# Reading a designed interface: a four-helix binder on a Burkholderia phage protein

The target is a bacteriophage protein from Burkholderia, and the sequence shown may be only one domain of it. The binder is a small helical protein of 94 residues. Both are numbered sequentially along the chains below.

Target sequence: MKKTTRTALFGALLAVATAGTAAAKSLDDALDCHSNGHKFVAPLLAAGDIQREPMHVESNSVNAFRTARPLTAYGFGVYVVLGYQANDPLFRPGDGTPIGDWAYGVVVRGTKSAVEEAVRKAGSDATVKQAFPFLTAIVCSSD

Starting binder: SEERERRIRAIRRRMEEQFEEHFLPRLEQARRGEEPSEEEPVRAFFARVGDILEEQPAYLSSAEINGLITFVLERVKEQLGDDFEEILNLLLDQ

Folding the sequences together gives this model.
């Protein structure tokens, strides 16, 4: 079994990724919680930054969209984009009580502690929740 | 710097150890029907990765954290193939 050679090639792959960096669009400015679900998500759909069909719809009606291009939030890579707006055909309804009038945000590749620090440093009112051990949600909501 | 690079490599080796010594054997057991599903080995492995990352001081950059997580996700995707997205969606749904 030869593991060392492929591990080194994976490290070289990371170097290629940095050398060929596509300009990742930063979402930092919107994550101060002064927007809403429509204002956050609609431009991303129009620009082709996220996929049109949600990959998942939460019971509270928050829709999750796969990225189509690299996006960042406070330097963390965005895993999915989240959005909801009451009475807005951009978003599919869930099977439970909606989260409120609107919500938006991202899930990033990062730990809760690292993402909390970045959000605090930015002065954002966003809620930081562990969505998964190393996937962390940054959420703005009407409530 | 050389110290940051050594630290990143050490973290990656710890993740590889968890992958090879704990995740792969449990995944194989699930495939033989000795565990209820492939979801639990993935959940357990990801939990250990999360623990490893949280043990690190806050000086890891967002880019370094993203690279380590991406590495882990790619290794699991290689094992699960077409099942990867379905399993990940189930885990995200809780």
């Amino acid at each position: 079994m030869k593991k060392t050679t492929r591990t080194a090639l994976f490290g070289a792959l990371l170097a290629v990724a940095t050398a060929g960096t596509a300009a990742a669009k930063s979402l930092d400015d919107a994550l101060d919680c002064h927007s809403n679900g429509h204002k956050f998500v609609a431009p991303l759909l129009a620009a082709g930054d996220i996929q049109r069909e949600p990959m998942h719809v939460e019971s509270n009606s928050v829709n999750a969209f796969r990225t189509a291009r690299p996006l960042t939030a406070y330097g963390f890579g965005v895993y999915v984009v989240l959005g909801y707006q009451a009475n807005d055909p951009l978003f599919r309804p869930g099977d439970g009580t909606p989260i409120g009038d609107w919500a938006y945000g991202v899930v990033v590749r990062g730990t809760k502690s690292a993402v909390e620090e970045a959000v605090r440093k930015a002065g954002s009112d966003a809620t930081v929740k562990q969505a998964f051990p190393f996937l962390t949600a940054i959420v703005c909501s009407s409530d | 710097s050389e110290e940051r690079e050594r630290r990143i490599r050490a973290i990656r080796r710890r993740m590889e150890e968890q992958f090879e010594e704990h995740f792969l054997p449990r995944l194989e057991q699930a495939r033989r029907g000795e565990e209820p599903s492939e979801e639990e080995p993935v959940r357990a492995f990801f939990a250990r990765v999360g623990d490893i990352l949280e043990e690190q001081p806050a000086y890891l950059s967002s880019a370094e954290i993203n690279g380590l997580i991406t590495f882990v996700l790619e290794r699991v995707k290689e094992q699960l193939g077409d099942d990867f997205e379905e399993i990940l969606n189930l885990l995200l749904d809780q």

Nothing here was made or tested in a laboratory: the structures are modelled, and every statement about binding is a prediction.

## The site

The target offers a greasy, aromatic surface with polar and charged edges. Phe132 and Phe134 lie at its heart, with Tyr79 and Ala131 nearby. Around them are the Gly75-Phe76-Gly77 loop, the polar pair Thr111 and Ser113, and two arginines, Arg66 and Arg109.

The starting binder meets this surface with helices 2, 3 and 4. From helix 2, Phe46 and Val49 cover the phenylalanines, while Leu53 and Glu54 reach Thr111. From helix 3, Ser62 meets the glycine loop, Asn66 hydrogen-bonds to Arg109, and Ile69 and Leu73 lie against Phe134. From helix 4, Leu88, Leu91 and Leu92 cover Phe132, and Glu85 forms a salt bridge with Arg66.

Each trial below is compared with the running best, which changes only when a variant is predicted to do better.

## p.Glu20Trp, p.Glu54Tyr and p.Leu88Tyr

Benchmarked against the running best, the triple variant is predicted to rank far lower for binding. Before the swaps, the binder's Glu54 touches Thr111 and hydrogen-bonds to Ser113, Leu88 lies against Tyr79 and Phe132, and Glu20, on helix 1, has no steady target contact. The variant's modelled pose is too uncertain to read new contacts from. One plausible factor is that tyrosine brings a polar hydroxyl to the greasy place held by Leu88, but the swaps came together and none can be singled out. The starting design remains the running best.

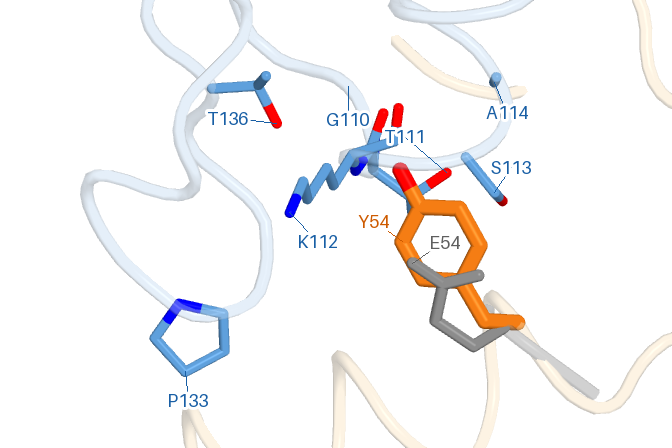
Close-up of p.Glu54Tyr laid onto the earlier design's pose, with the old side chain gray, the new one orange and target residues, including Thr111 and Ser113, blue. Here and below, any dashes link polar atoms that lie close in one sampled model; the description keeps to bonds found in a majority of the models.

## p.Glu54His, p.Glu74Asp and p.Glu85Ile

This combination is likely, relative to the running best, strongly detrimental to binding the target. Glu85 starts out in a salt bridge with the target's Arg66, and Glu54 again holds Thr111 and Ser113. Glu74 has no steady contact to lose. No trustworthy pose emerges for the variant, but isoleucine carries no charge and cannot pair with an arginine, which may be part of the cost. The share of each swap stays unknown, and the running best is unchanged.

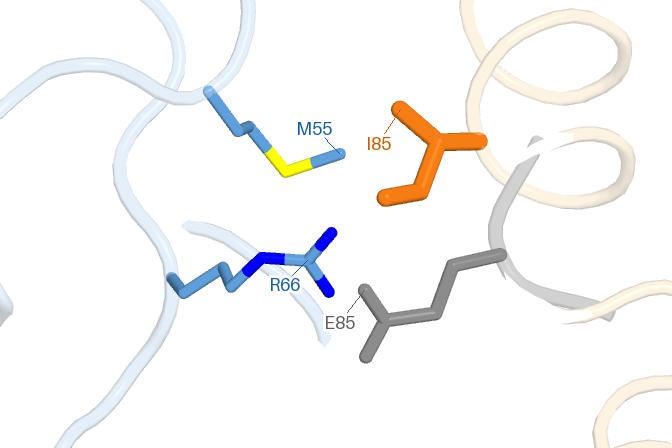
Close-up of p.Glu85Ile, with the target's Met55 and Arg66.

## p.Ile69Val

The p.Ile69Val variant is set against the running best, and its predicted binding to the target is found to be indistinguishable. Ile69, on helix 3, touches Arg109, Gly110 and Phe134. Valine keeps Arg109 and Phe134 and gives up only Gly110. The two side chains are both greasy and differ by a single carbon, so a small effect is unsurprising. The swap is not carried forward from this trial.

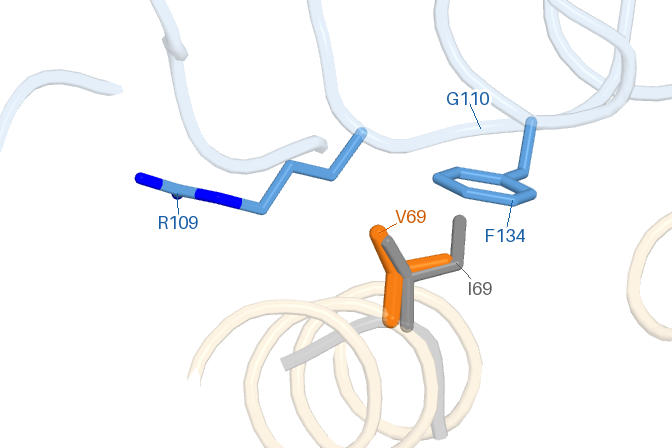
Close-up of p.Ile69Val, with the target's Arg109, Gly110 and Phe134.

## p.Leu53Asn, p.Asn89Thr and p.Leu91Glu

Engagement of the target by this triple variant is predicted to wane severely. In the running best, Leu53 rests on Thr111, Leu91 covers Phe132, and Asn89 makes only slight contact with Met55. The variant has no pose firm enough to compare. A likely contributor is the negative charge that glutamate would bring to the aromatic surface around Phe132, though the asparagine at position 53 also trades grease for polarity. The running best stays as it was.

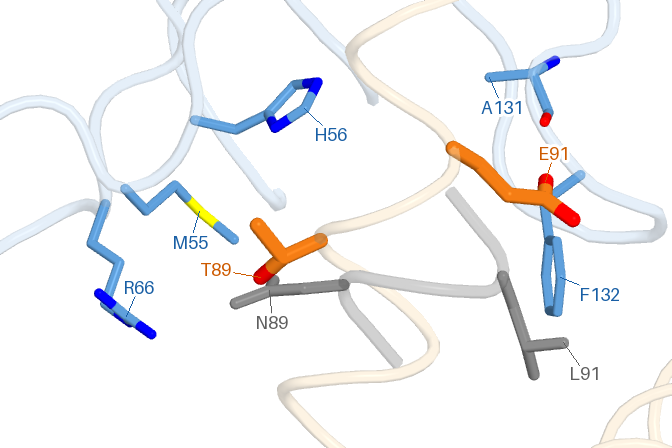
Close-up of p.Leu91Glu and p.Asn89Thr laid onto the earlier design's pose, with target residues including Met55, His56 and Phe132.

## p.Ile69Val, p.Leu88Met and p.Asn89Phe

Following these three swaps, the binder is predicted to bind the target more strongly. Val69 again keeps Arg109 and Phe134. Met88 stays on Phe132 but no longer touches Tyr79. The clearest gain is at position 89, where asparagine hardly met the target and phenylalanine now lies against His56. Because p.Ile69Val alone made no predicted difference, the improvement probably comes from the helix 4 pair, perhaps through the larger greasy surface at 89. How the pair divides the credit is not resolved. All three swaps are carried forward.

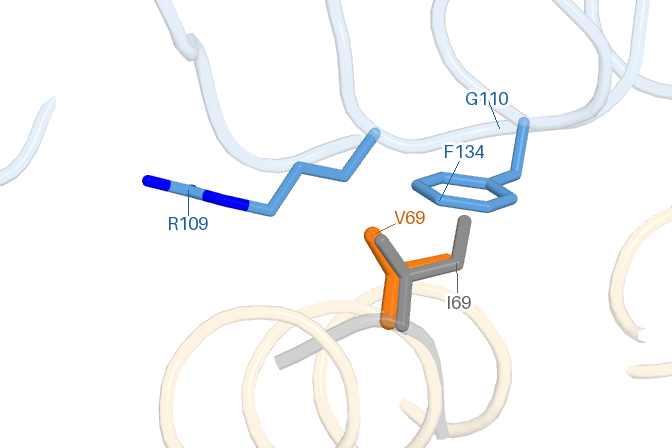
Close-up of p.Ile69Val in this variant, with the target's Arg109, Gly110 and Phe134.

## p.Gly50Glu, p.Thr70Asp and p.Met88Phe

Benchmarked against the running best, this variant is predicted to rank lower for binding. On paper it gains a good deal: Glu50 reaches Thr111 and Pro133, Asp70 forms a salt bridge with Arg109, and Phe88 spreads across Tyr79, Val107, Ala131, Phe132 and Leu135. Yet Asn66 loses its hydrogen bond to the same Arg109. Asp70 may simply be competing for an arginine already in use. The swaps are not separated, so that remains a guess, and the running best is retained.

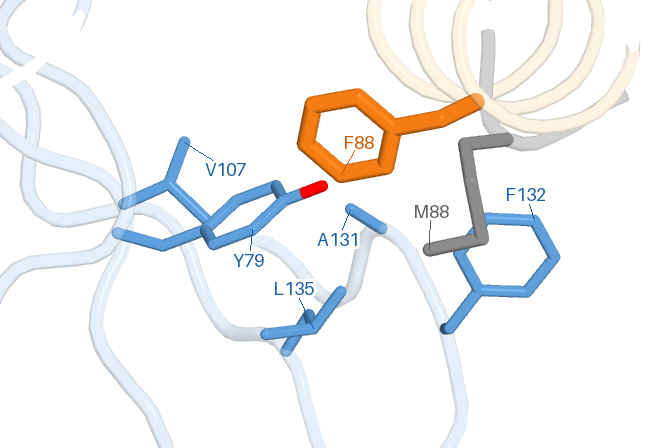
Close-up of p.Met88Phe, the old binder laid onto the new pose, with target residues including Tyr79, Ala131 and Phe132.

## p.Glu54Ala

The p.Glu54Ala swap is likely, relative to the running best, neutral for binding the target. Glu54 touches Thr111 and hydrogen-bonds to Ser113; alanine, too short and nonpolar to do the same, makes no steady contact. Losing a visible hydrogen bond at no predicted cost suggests that this one, at the polar edge of the site, contributes little in this version of the binder. Glu54 stays.

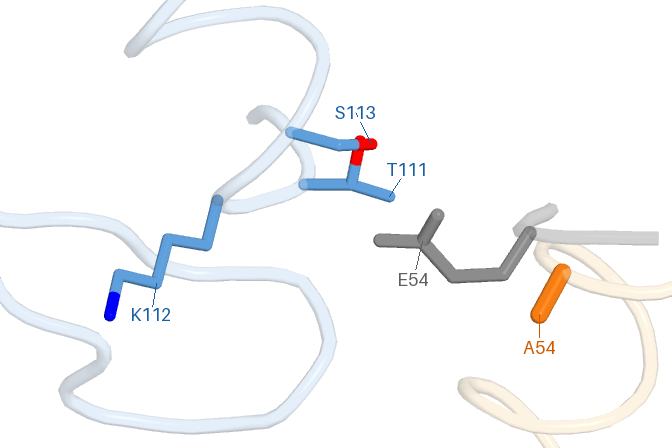
Close-up of p.Glu54Ala, with the target's Thr111, Lys112 and Ser113.

## p.Tyr59Phe

The p.Tyr59Phe variant is set against the running best, and its predicted binding is found to be indistinguishable. Tyr59, late in helix 2, has no steady contact with the target, and neither does its replacement. The swap removes only a hydroxyl, and since that group was not engaging the target, little was at stake. Tyr59 is kept.

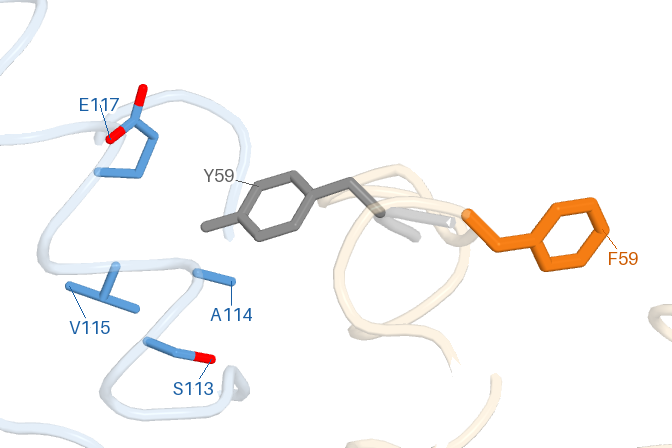
Close-up of p.Tyr59Phe, with target residues including Ser113, Ala114 and Glu117.

## p.Ile65Trp

Engagement of the target by the p.Ile65Trp variant is predicted to wane. Ile65, on helix 3, touches Gly110. Tryptophan covers Arg109, Gly110 and Phe134, but the whole pose shifts: Leu53 and Glu54 leave Thr111, and Ser62 loses its hydrogen bond to the backbone of Gly75, while Phe46 picks up Pro133. Tryptophan's bulk probably pushes the binder out of its earlier fit, so the extra surface comes at its neighbors' expense. Ile65 remains in the running best.

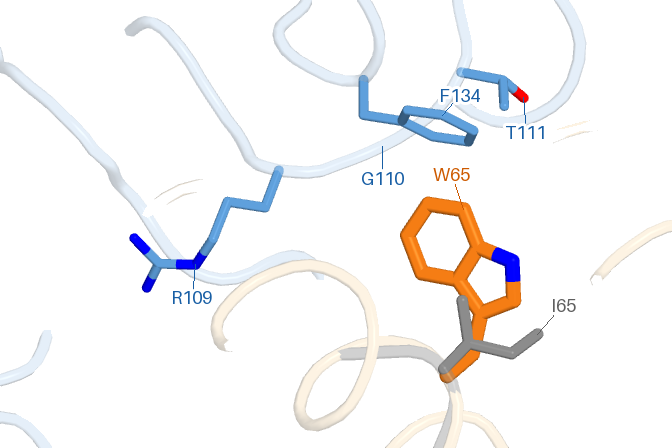
Close-up of p.Ile65Trp, the old binder laid onto the new pose, with the target's Arg109, Gly110, Thr111 and Phe134.

## p.Phe89Met

Following p.Phe89Met, this binder is predicted to bind the target as strongly as before. Phe89 lies against His56; methionine does too, and adds Met55. Both side chains are large and greasy, which seems to be enough here, with no sign that an aromatic ring is required. Phe89 is retained.

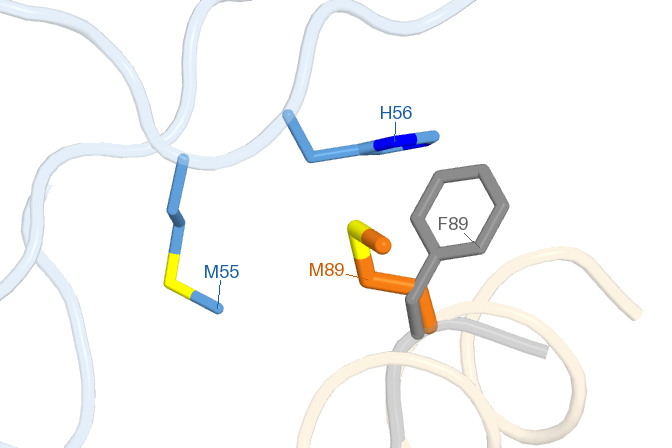
Close-up of p.Phe89Met, with the target's Met55 and His56.

## p.Pro57Gln

Benchmarked against the running best, the p.Pro57Gln variant is predicted to rank higher for binding. Pro57, near the end of helix 2, has no steady target contact. Glutamine hydrogen-bonds to both Thr111 and Ser113, and Leu53 moves from Thr111 to the greasier Phe134. A polar side chain facing a polar patch is the likely reason. Gln57 joins the running best.

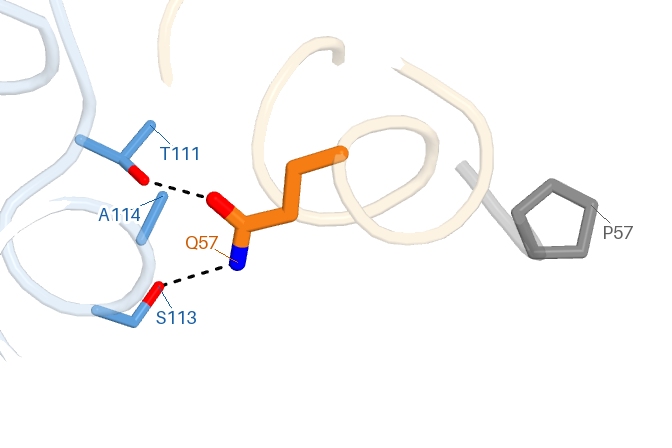
Close-up of p.Pro57Gln, the old binder laid onto the new pose, with the target's Thr111, Ser113 and Ala114.

## p.Ser62Pro

The p.Ser62Pro swap is likely, relative to the running best, beneficial for binding the target. Ser62 sits near the start of helix 3, touching Gly75 and Phe76 and hydrogen-bonding to the backbone of Gly75. Proline keeps the touch but loses the hydrogen bond. The contacts therefore do not explain the gain; proline's rigidity may help hold this part of the binder in shape. Pro62 is carried forward.

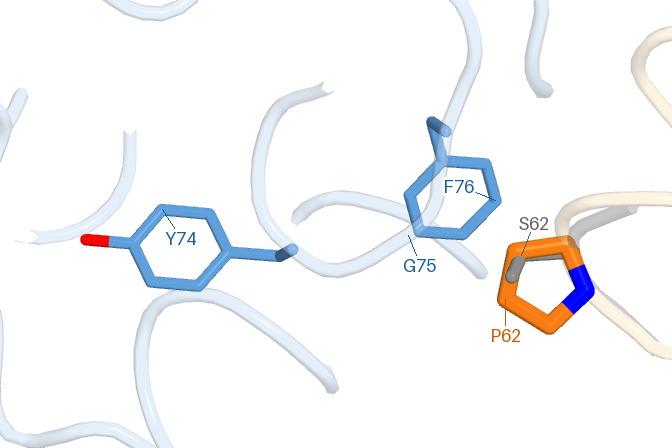
Close-up of p.Ser62Pro, with the target's Tyr74, Gly75 and Phe76.

## p.Ala47Val

The p.Ala47Val variant is set against the running best, and its predicted binding is found to be inferior. Ala47, on helix 2, only grazes Pro133, and the larger valine does no better. Meanwhile Thr70, over on helix 3, loses its hydrogen bond to Arg109. The added bulk may disturb the fit slightly without earning any contact in return. Ala47 stays.

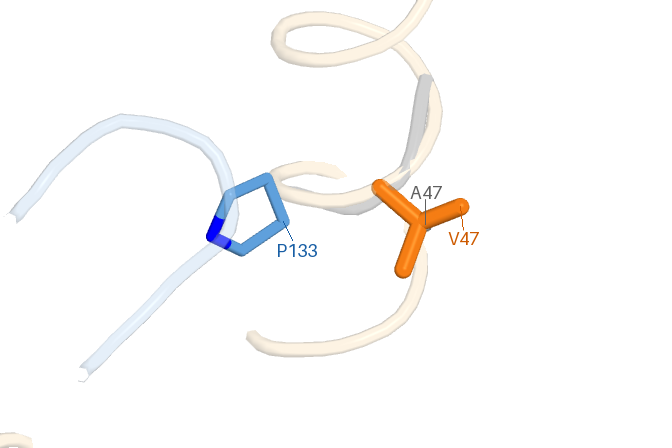
Close-up of p.Ala47Val, with the target's Pro133.

## p.Phe46Met, p.Leu91Lys and p.Leu92Tyr

Engagement of the target by this triple variant is predicted to wane drastically. Met46 still covers Phe132 and Phe134 and adds Pro133. Lys91 remains against Phe132, but Tyr92 keeps only Ala131 where Leu92 had also met Phe132. The contacts look mostly preserved, so they do not account for so large a drop. A charged lysine on a greasy surface is one suspect, but the swaps are not isolated. The running best is unchanged.

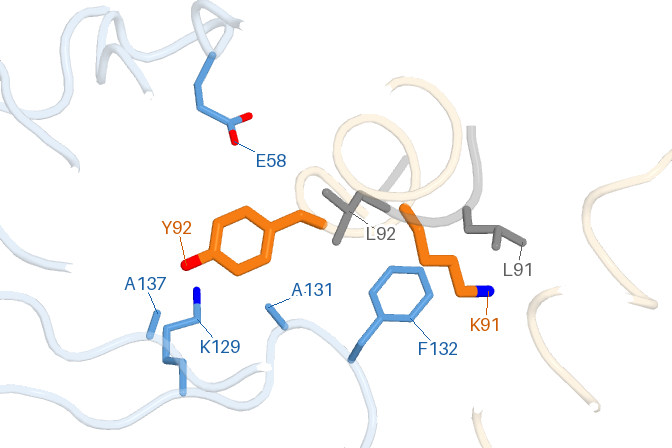
Close-up of p.Leu92Tyr and p.Leu91Lys, with target residues including Glu58, Ala131 and Phe132.

## p.Gly50Ile

Following p.Gly50Ile, this binder is predicted to bind the target far more weakly. Gly50, on helix 2, lies close to Pro133 and Phe134 with little real contact. Isoleucine presses on both and on Thr111, but Glu54 loses its hold on Thr111 and Ser113, and Thr70 its hydrogen bond to Arg109. The likely problem is size: there seems to be little room for a side chain here. Gly50 is kept.

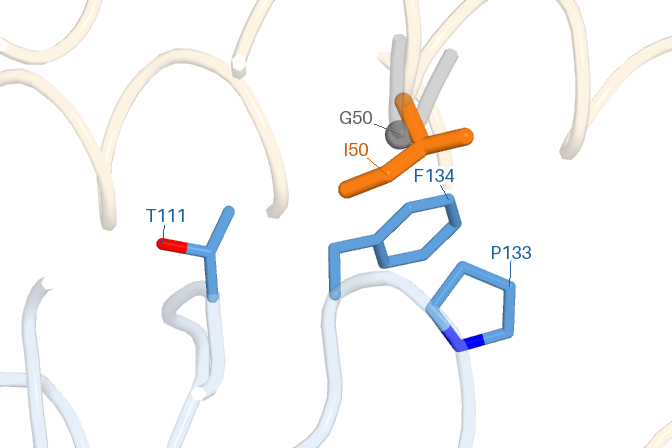
Close-up of p.Gly50Ile, with the target's Thr111, Pro133 and Phe134.

## p.Pro62Thr

Benchmarked against the running best, the p.Pro62Thr variant is predicted to rank lower for binding. Threonine restores a hydrogen bond to the backbone of Gly75 and still touches Gly75 and Phe76, while Asn66 loses contact with Gly77. Regaining the bond does not make up for losing proline, which again fits the idea that rigidity matters more at this position. Pro62 stays.

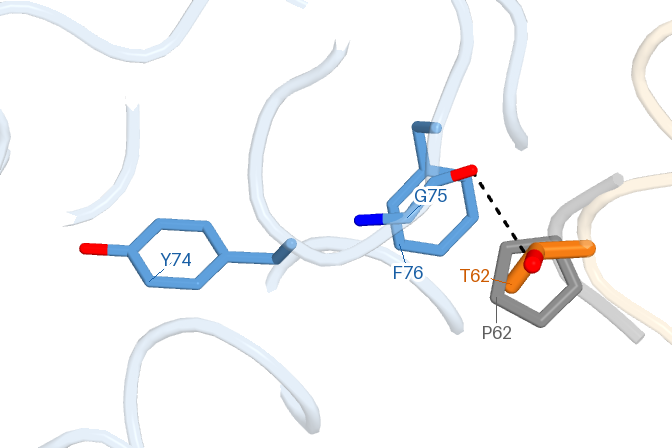
Close-up of p.Pro62Thr, with the target's Tyr74, Gly75 and Phe76.

## p.Glu54Asn

The p.Glu54Asn swap is likely, relative to the running best, detrimental to binding the target. The shorter asparagine only skims Thr111 and Ser113, without glutamate's hydrogen bond. That loss alone is a weak explanation, because alanine at this position also gave it up at no predicted cost, although in an earlier background without Gln57 and Pro62. The contacts leave the difference open. Glu54 remains.

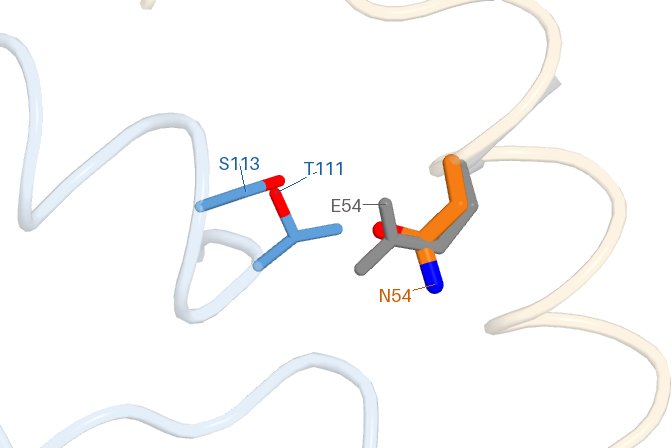
Close-up of p.Glu54Asn, with the target's Thr111 and Ser113.

## p.Met88Ile

The p.Met88Ile variant is set against the running best, and its predicted binding is found to be inferior. Isoleucine holds Phe132 and adds Tyr79, while Gln57, away on helix 2, loses its touch on Thr111. Methionine's flexible, unbranched chain may settle against Phe132 with less strain than a stiffer, branched one. Met88 is kept.

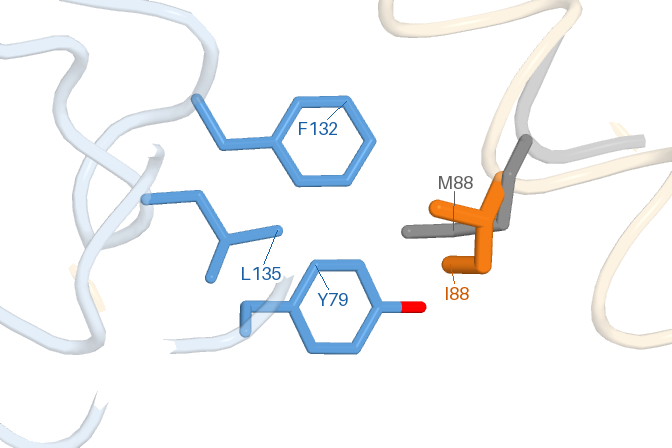
Close-up of p.Met88Ile, with the target's Tyr79, Phe132 and Leu135.

## The final design

The overall best is the design carrying p.Pro57Gln, p.Ser62Pro, p.Ile69Val, p.Leu88Met and p.Asn89Phe. It is predicted to bind far better than the starting binder, and its interface is modelled with confidence.

Final binder: SEERERRIRAIRRRMEEQFEEHFLPRLEQARRGEEPSEEEPVRAFFARVGDILEEQQAYLSPAEINGLVTFVLERVKEQLGDDFEEIMFLLLDQ

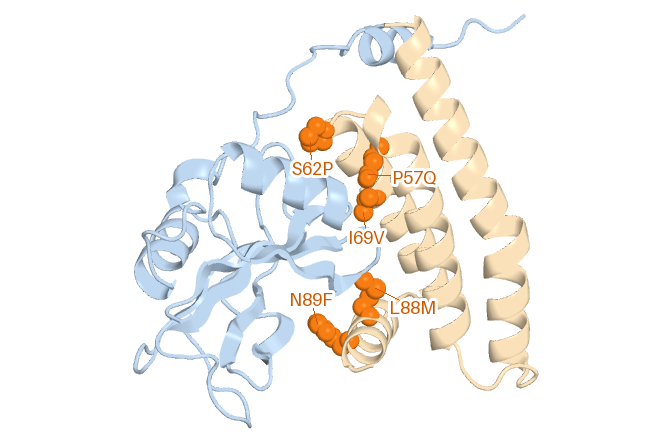
The whole final complex, with the target pale blue, the binder pale orange and the side chains that differ from the start shown as orange spheres.

## What this target wants from a binder

The predictions favor a greasy core over Phe132 and Phe134, built from Phe46, Val49, Leu53, Val69, Leu73, Met88, Leu91 and Leu92. Position 69 accepts either isoleucine or valine. Position 88 appears to prefer methionine to isoleucine. Charge at position 91 is best avoided, though both charged versions were tried only alongside other swaps. Position 89 favors a large greasy side chain near His56, and phenylalanine and methionine serve equally well.

At the polar edge, glutamine at position 57 suits Thr111 and Ser113. Glu54 beside it is less clear-cut: alanine was tolerated and asparagine was not, in different backgrounds. Position 62 favors proline, even over residues that hydrogen-bond to the glycine loop. Keeping Glu85 opposite Arg66 and Asn66 opposite Arg109 is sensible chemistry, but neither has been tested alone.

What to avoid is bulk where the fit is tight. Gly50, Ala47 and Ile65 are all predicted to be better left alone, and larger side chains at 50 and 65 lost ground even while touching more of the target. The broader lesson is that a new contact is worth having only if its neighbors keep theirs.